The target is a bacterial 2Fe-2S ferredoxin-type domain-containing protein.

Target sequence: MSERVSIAVNGQRLEADVGTKLLGAIMQNNIPIETACGGKGACHLCRVTITQGKEALPAPNATEKRALGNVLISQGMRLACQILLQCSIEVVVPVPRPRRQGNLPQRRNQ

Starting minibinder sequence: PSLEEVKDAVDMRLLDLVQNGGEDEMDASMELNHAAYDAIDEGKSLKEFKRILKRRADELAKKYGLPIFARIVHDAVDAQ

Folding the sequences together gives this model.
Amino acid sequence: MSERVSIAVNGQRLEADVGTKLLGAIMQNNIPIETACGGKGACHLCRVTITQGKEALPAPNATEKRALGNVLISQGMRLACQILLQCSIEVVVPVPRPRRQGNLPQRRNQ
Amino acid sequence: PSLEEVKDAVDMRLLDLVQNGGEDEMDASMELNHAAYDAIDEGKSLKEFKRILKRRADELAKKYGLPIFARIVHDAVDAQ
């Protein structure tokens, strides 16, 4: 059975089937997002921040805790590859951050 | 305590710093998280794990210009 859900990503409204991975919906709509593992959760690149609707999501899983840590999770961060769309949510996909005094963990064109 | 319990305790002490900070505080916390889970995966002893967290925190504090980050991590580790 294929039900539909409407979500917002960086202010852009998207439609997807219920059960679709958030990462997949983002990529299918040509919104840039980092990923190296194809959504398998082995990397930590598909980071998003849930700005609306996080109460409807399952608690962060062990893959997310390993990749993000409690600190980033406390800021609303999740992994897009770990979220299956069940209800309407709003998310922000971060843009690449410019280097400051520190070092960027990686540079990827995704 | 388990290694993960020590790491959880460190994270709890970092929440205010990151909430009141910017990208550098988030990046330092993420890099510490990766070093911690690498050490957990390698099966480090508790003593070695604590040393790794402190050393990595010192490196990250220097890298990002955040001496308070290292102080928080050291205090959190010493309380464990």
């Amino acid at each position: 059975m294929s039900e539909r859900v409407s979500i917002a990503v960086n202010g852009q409204r998207l439609e997807a089937d219920v059960g679709t991975k958030l990462l997949g919906a983002i990529m299918q709509n040509n919104i840039p997002i980092e990923t190296a593992c194809g959504g398998k959760g082995a990397c930590h690149l598909c980071r998003v921040t849930i700005t609306q609707g996080k109460e409807a999501l399952p608690a962060p899983n062990a893959t997310e805790k390993r990749a993000l840590g409690n600190v980033l999770i406390s800021q609303g961060m999740r992994l897009a590859c770990q979220i299956l769309l069940q209800c309407s949510i709003e998310v922000v996909v971060p843009v690449p951050r410019p280097r400051r005094q520190g070092n960027l963990p990686q540079r990827r064109n995704q | 305590p388990s290694l993960e319990e020590v790491k959880d305790a460190v994270d709890m002490r970092l929440l205010d710093l990151v909430q009141n900070g910017g990208e550098d505080e988030m990046d330092a916390s993420m890099e510490l998280n990766h070093a911690a889970y690498d050490a957990i995966d390698e099966g480090k002893s508790l003593k070695e794990f604590k040393r790794i967290l402190k050393r990595r925190a010192d490196e990250l504090a220097k890298k990002y210009g955040l001496p308070i980050f290292a102080r928080i991590v050291h205090d959190a580790v010493d309380a464990q």

Every structure and binding outcome described here is a computational prediction, not a measurement.

The first mutant changes the binder from E to R at position 23 and E to F at position 31. In the second helix, E23 rests against target R97, while E31 has no steady partner. Under these edits, predicted affinity barely moves, and the starting design remains the incumbent. The pose shifts, with R23 forming a salt bridge to target E34 and a hydrogen bond to the V95 backbone, while F31 grazes L45. R23 also lies near the positive target residues R47 and R97, which may offset its gains.

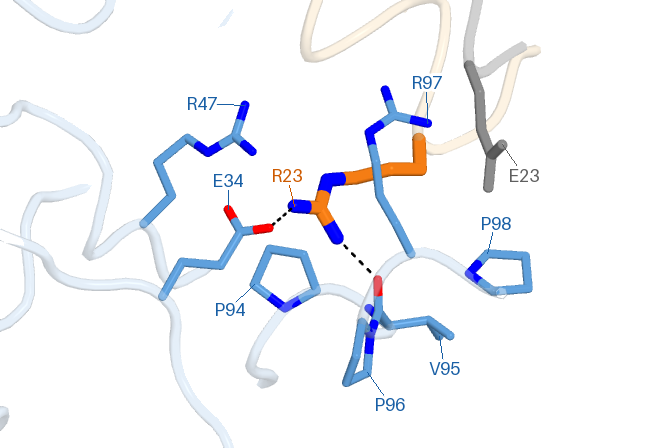
E to R at binder position 23 near target E34, R47, V95 and R97, with the old side chain gray, the new one orange and target residues blue. In every panel, a dashed line is a polar contact in that particular model; a bond that most other predictions lack is treated as absent in the text.

The next edits are V to A at position 18 and Y to H at position 37. V18, in the first helix, touches target V71 and Q75, and Y37, in the second, lies against target R66. What follows for predicted binding is impairment. No reliable pose emerges. Both replacements are smaller and may give up useful packing, but their effects cannot be separated.

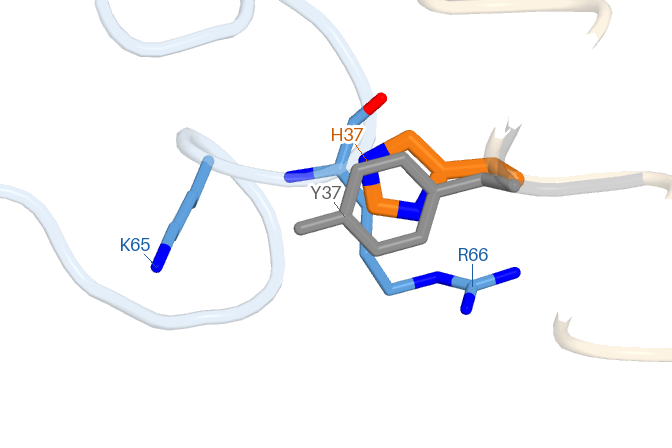
Y to H at position 37, laid onto the earlier pose beside target K65 and R66.

Another mutant combines L to I at position 14, which only brushes target V71, with Y to W at position 37, the neighbor of target R66. I'd call this pair a loser for predicted binding. The model cannot place the mutant with confidence, so contacts offer no explanation, although both edits preserve the general chemistry of the side chain.

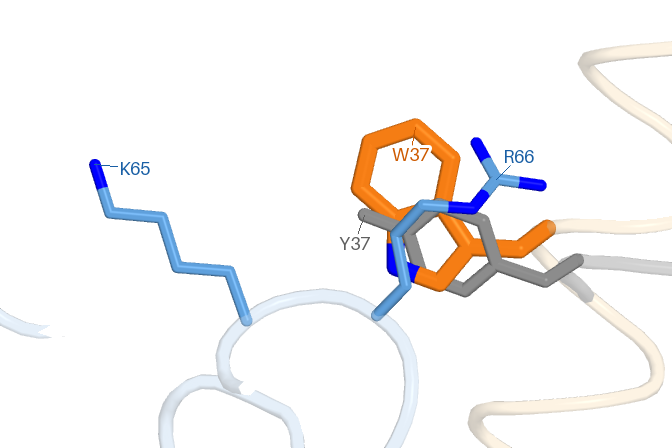
Y to W at position 37, with target K65 and R66.

The binder next receives L to Y at position 15 and M to Q at position 26. L15 packs against target V71, and M26 lightly touches target L72 and M77. Under these edits, computed affinity moves downward, and the pose becomes uncertain. Both add polar groups near hydrophobic target residues, which may be unfavorable.

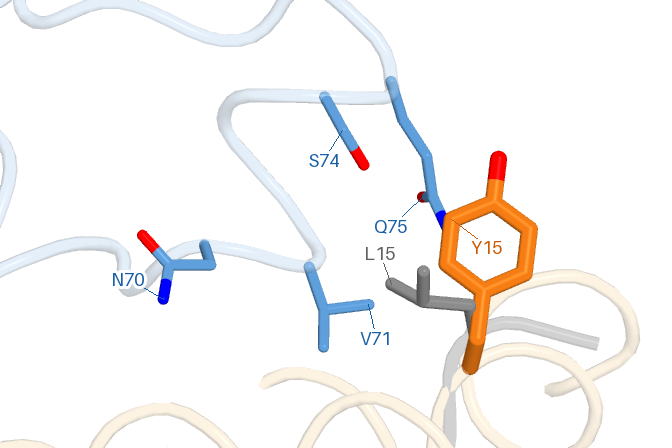
L to Y at position 15, with target N70, V71, S74 and Q75.

The edits D to Q at position 11 and Y to N at position 64 involve the first and third helices. D11 hydrogen-bonds to target N70 and touches V71, whereas Y64 has no stable contact. The predicted result is enhanced binding, and this mutant becomes the incumbent, carrying both edits forward. In a shifted pose, Q11 hydrogen-bonds to the backbone of target L68 and V71, N64 makes a backbone hydrogen bond with target R100, and binder M12 settles against V71. A neutral amide can donate hydrogen bonds to backbone carbonyls where a carboxylate cannot, but neither edit can be credited alone.

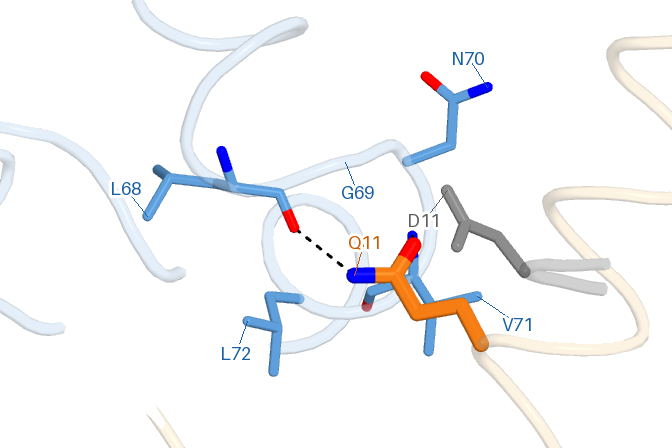
D to Q at position 11, with target residues L68 through L72.

On this background come L to F at position 15 and Y to E at position 37. L15 now touches target V71 and Q75, and Y37 lies along target K65 and R66. I'd call the combination a heavy loser for predicted binding. It yields no trustworthy pose. A rigid ring may fit poorly at position 15, or an acid may fail to replace the tyrosine's packing.

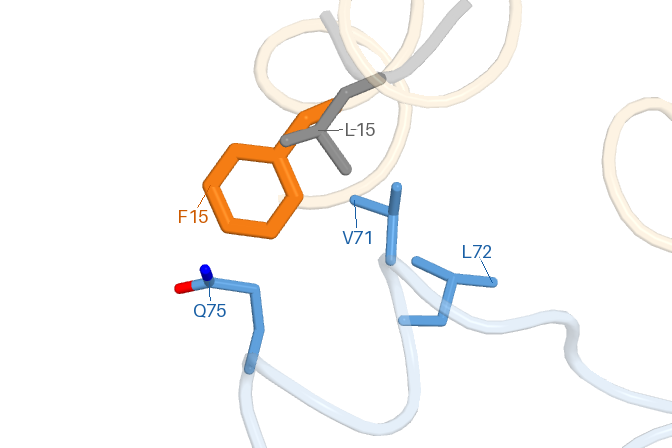
L to F at position 15, with target V71, L72 and Q75.

A single edit, Q to A at position 11, removes the side chain that bonds to the backbone of target L68 and V71 and touches G69. Under this edit, modelled affinity stays about level, and Q11 is retained. A11 keeps only a contact with V71, and binder E4 loses its salt bridge to target K65. The glutamine's hydrogen bonds thus appear dispensable. The earlier gain may instead reflect removal of the aspartate, the edit at position 64, or both.

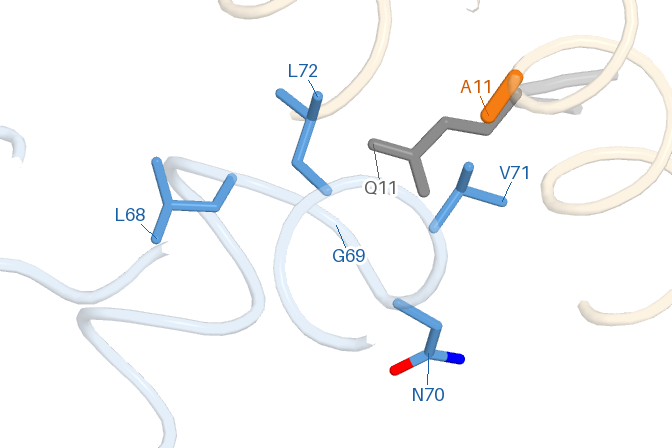
Q to A at position 11, with target residues L68 through L72.

The next mutant carries E to Y at position 23 and Y to W at position 37. In the incumbent, E23 forms salt bridges with target R47 and R99 while sitting near the like-charged E34, and Y37 contacts target K65 and R66. The consequence for predicted binding is severe impairment. Y23 lies against target E34, P96 and R99 without the salt bridges, and W37 touches only R66. Binder V18 and G21 also lose their backbone hydrogen bonds to target R97. Tryptophan at position 37 has now appeared in two weaker mutants, making it a suspect, though it is not tested alone.

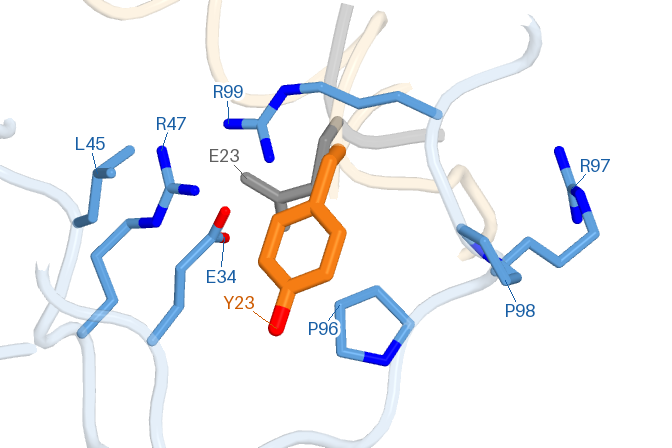
E to Y at position 23, with target E34, R47, P96, R97 and R99.

L to M at position 15 is then paired with N to F at position 33. L15 sits against target V71 and Q75, while N33, in the second helix, hydrogen-bonds to the backbone of target K65 and R66. I'd count this pair a major loss for predicted binding. No dependable pose is found. Phenylalanine cannot reproduce the amide's hydrogen bonds and may crowd the target backbone, although methionine could also contribute.

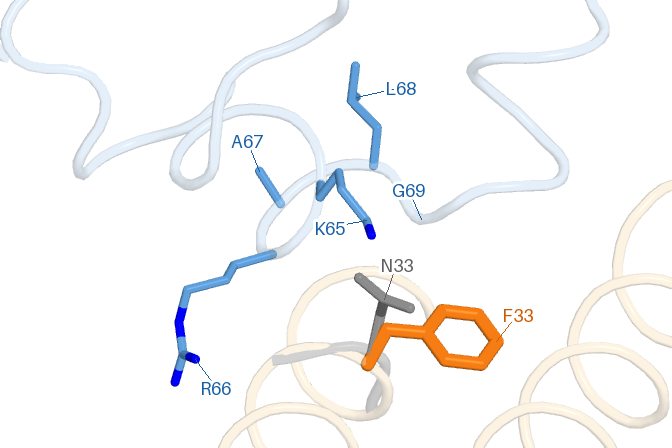
N to F at position 33, laid onto the earlier pose beside target residues K65 through G69.

The edit Y to D at position 37 replaces the ring beside target K65 and R66 with a short acid. Under this edit alone, predicted affinity falls sharply. D37 does form a salt bridge with R66, but the binder loses the E4 bridge to K65 and the Q11 contacts with L68 and G69. The tyrosine's packing against the long basic side chains seems to matter more than matching their charge.

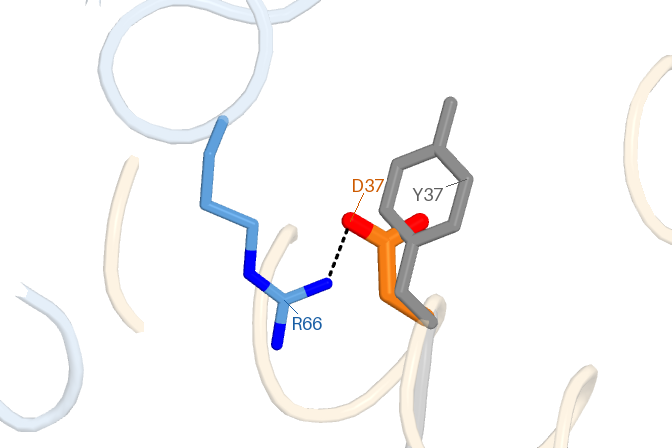
Y to D at position 37 beside target R66, with the old binder laid onto the new pose.

Two edits in the first helix follow, E to P at position 4 and L to H at position 15. E4 pairs with target K65 and hydrogen-bonds to N70, and L15 contacts target V71 and Q75. What follows in the prediction is greatly impaired binding, with no credible pose. Proline removes E4's polar contacts, and histidine puts a polar ring against a valine, so either could be responsible.

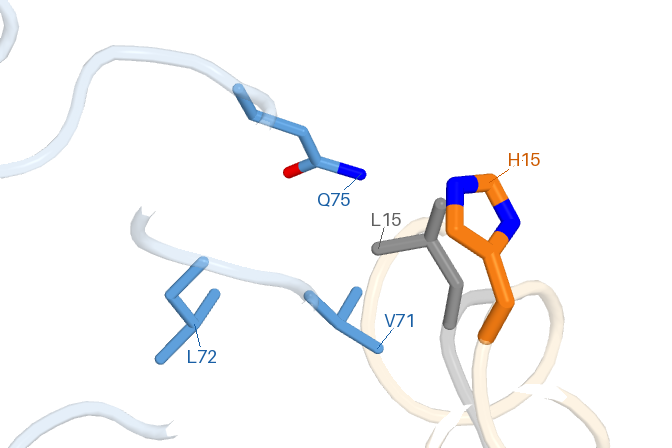
L to H at position 15, with target V71, L72 and Q75.

Another mutant has D to P at position 8 and L to T at position 66. D8 hydrogen-bonds to target N70, while binder L66 lies in a loop with no regular target contact. I'd call these edits a large setback for predicted binding. The complex cannot be modelled with confidence. Proline within the first helix probably distorts it as well as removing the hydrogen bond, though an effect of T66 on the fold is not excluded.

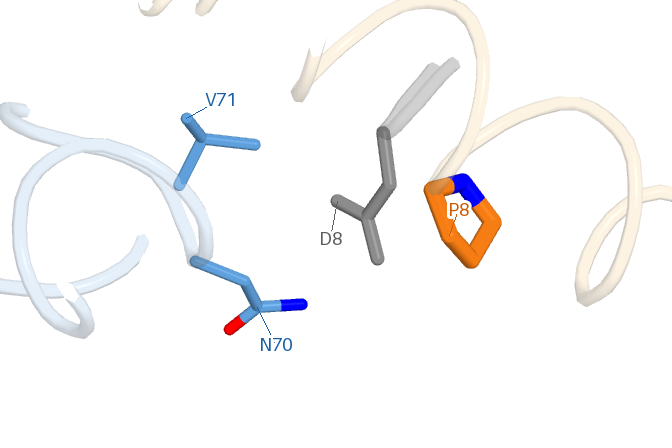
D to P at position 8, laid onto the earlier pose beside target N70 and V71.

The single edit E to L at position 23 replaces the acid that bridges to target R47 and R99. Under this edit, computed affinity is essentially unchanged, and the incumbent stands. L23 lies against target E34, P94, P96 and R97. Binder V18 and G21 lose their backbone bonds to R97, but binder D24 and D27 gain salt bridges to it, and D27 also reaches R47. Neighboring acids apparently compensate, so position 23 need not be negative.

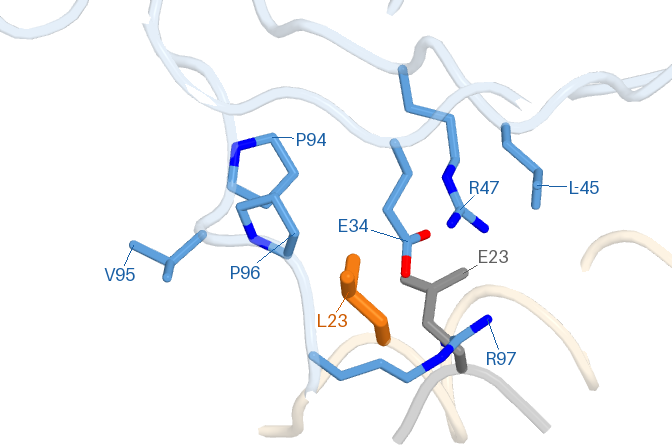
E to L at position 23, with target E34, R47, P94, P96 and R97.

The binder is next changed by N to Y at position 33 and D to W at position 41. N33 bonds to the backbone of target K65 and R66, and D41 forms a salt bridge with R66. The predicted effect on binding is strong impairment, and the mutant has no well-defined placement. Two compact polar residues give way to large rings, plausibly costing both fit and polar contacts around R66.

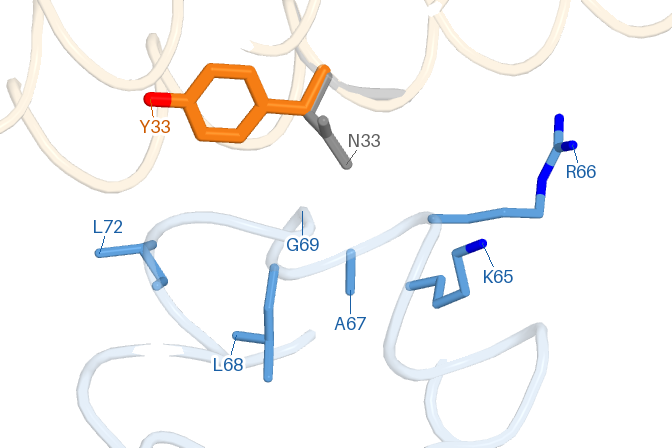
N to Y at position 33, laid onto the earlier pose beside target K65 through G69 and L72.

A further mutant combines E to Y at position 25, which has no consistent partner, with N to Q at position 33, the residue bonded to the backbone of target K65 and R66. I'd call it a loser for predicted binding. Y25 only skims target R100, Q33 touches G69 without the backbone hydrogen bonds, and binder E4 loses its bonds to K65 and N70. One extra methylene may misplace the amide, though Y25 could share the blame.

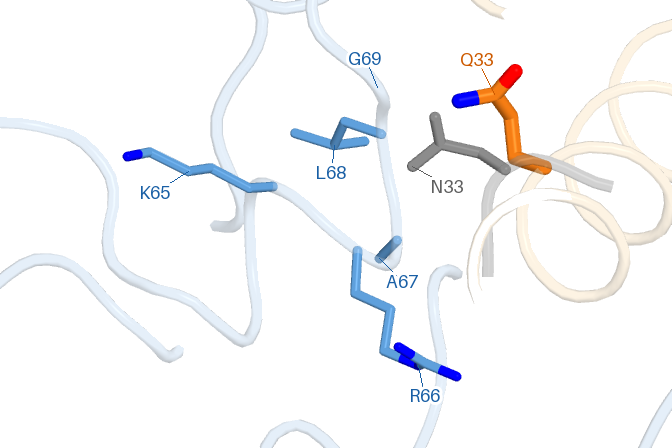
N to Q at position 33, with target residues K65 through G69.

The edit S to Y at position 29 concerns a second-helix residue with no steady target contact in the incumbent. Under this edit, predicted affinity moves upward, and the mutant becomes the new incumbent. Y29 packs against target L68 and L72 and hydrogen-bonds to the L68 backbone. Elsewhere, binder Q11 and N33 bond to the backbone of target N70 and A67, respectively, and M26 reaches R97, while E4 loses its bonds to K65 and N70. The ring likely covers hydrophobic surface that serine cannot reach, with the backbone offering its hydroxyl a partner.

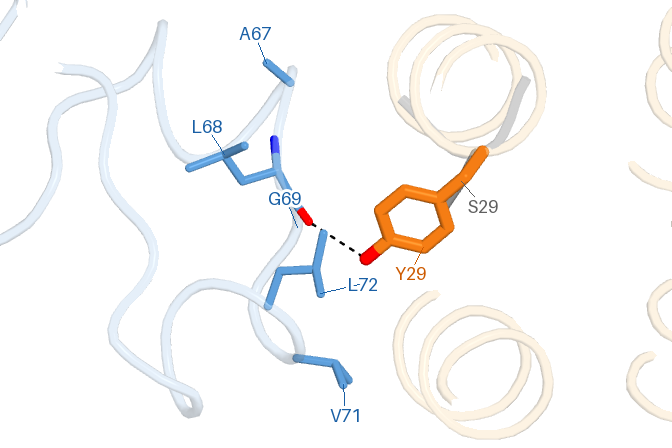
S to Y at position 29, with target A67, L68, G69, V71 and L72.

The next edits are G to F at position 21 and K to R at position 63. G21, in the loop between the first two helices, makes a backbone hydrogen bond with target R97, and K63 just reaches target Q106. What follows for modelled binding is impairment. F21 keeps the backbone bond, R63 grazes target N103, and binder M26 leaves R97 while Q19 and E23 gain bonds to it. These contacts do not clearly explain the decline, but the turn may need glycine's flexibility.

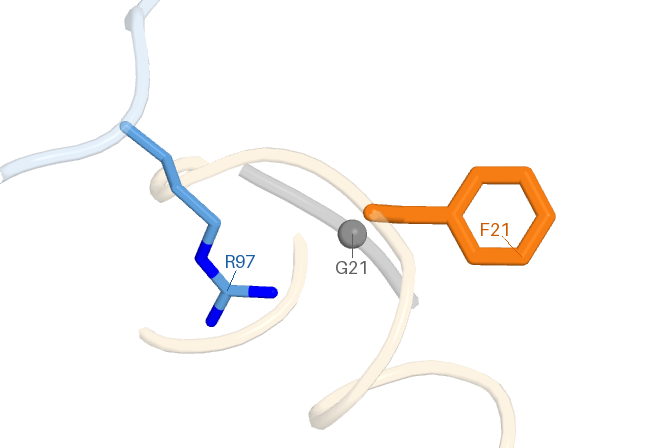
G to F at position 21, with target R97.

Another mutant carries H to Y at position 34 and D to E at position 41. H34 rests against target H44 and R66, and D41 pairs with R66. I'd call these edits a net loss for predicted binding. Y34 adds a hydrogen bond to H44 and a contact with A67, but E41 has no steady partner, and binder M26 loses contact with R97. The missing salt bridge may outweigh the tyrosine's additions, though neither edit is isolated.

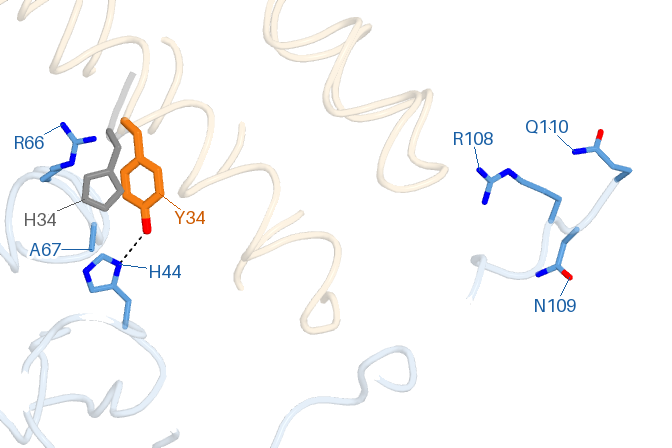
H to Y at position 34, with target H44, R66 and A67.

The best design overall carries D to Q at position 11, S to Y at position 29 and Y to N at position 64. It is predicted to bind far better than the starting design, with a confidently modelled interface.

Final sequence: PSLEEVKDAVQMRLLDLVQNGGEDEMDAYMELNHAAYDAIDEGKSLKEFKRILKRRADELAKKNGLPIFARIVHDAVDAQ

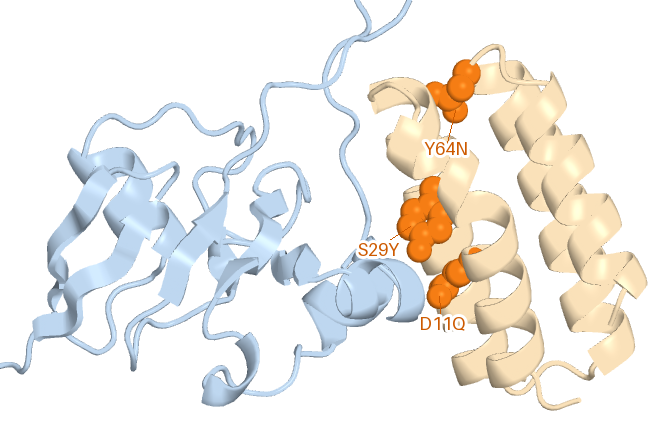
The final complex, with the target pale blue, the binder pale orange and side chains that differ from the start as orange spheres.

The predictions favor a binder that closely follows the target from K65 to L72. The clearest evidence supports tyrosine at binder position 29, against target L68 and L72, and at position 37, against K65 and R66. Paired edits suggest keeping L15 against target V71, N33 against the backbone around A67, D41 within reach of R66, and glycine at position 21. Binder D8 bonds to target N70, while M30 and H34 cover H44. Position 11 accepts either glutamine or alanine.

Along the target's arginine-rich tail, the modelled interface uses the backbone of binder V18, G21 and G22 to hold R97, and the acids E23 and D27 to pair with R99. Position 23 nevertheless tolerates leucine and, in a paired edit, arginine. The predictions argue against trading Y37 for an acid, enlarging position 33, putting rings at position 15 or introducing proline into the first helix, although only the first of these rests on an isolated edit.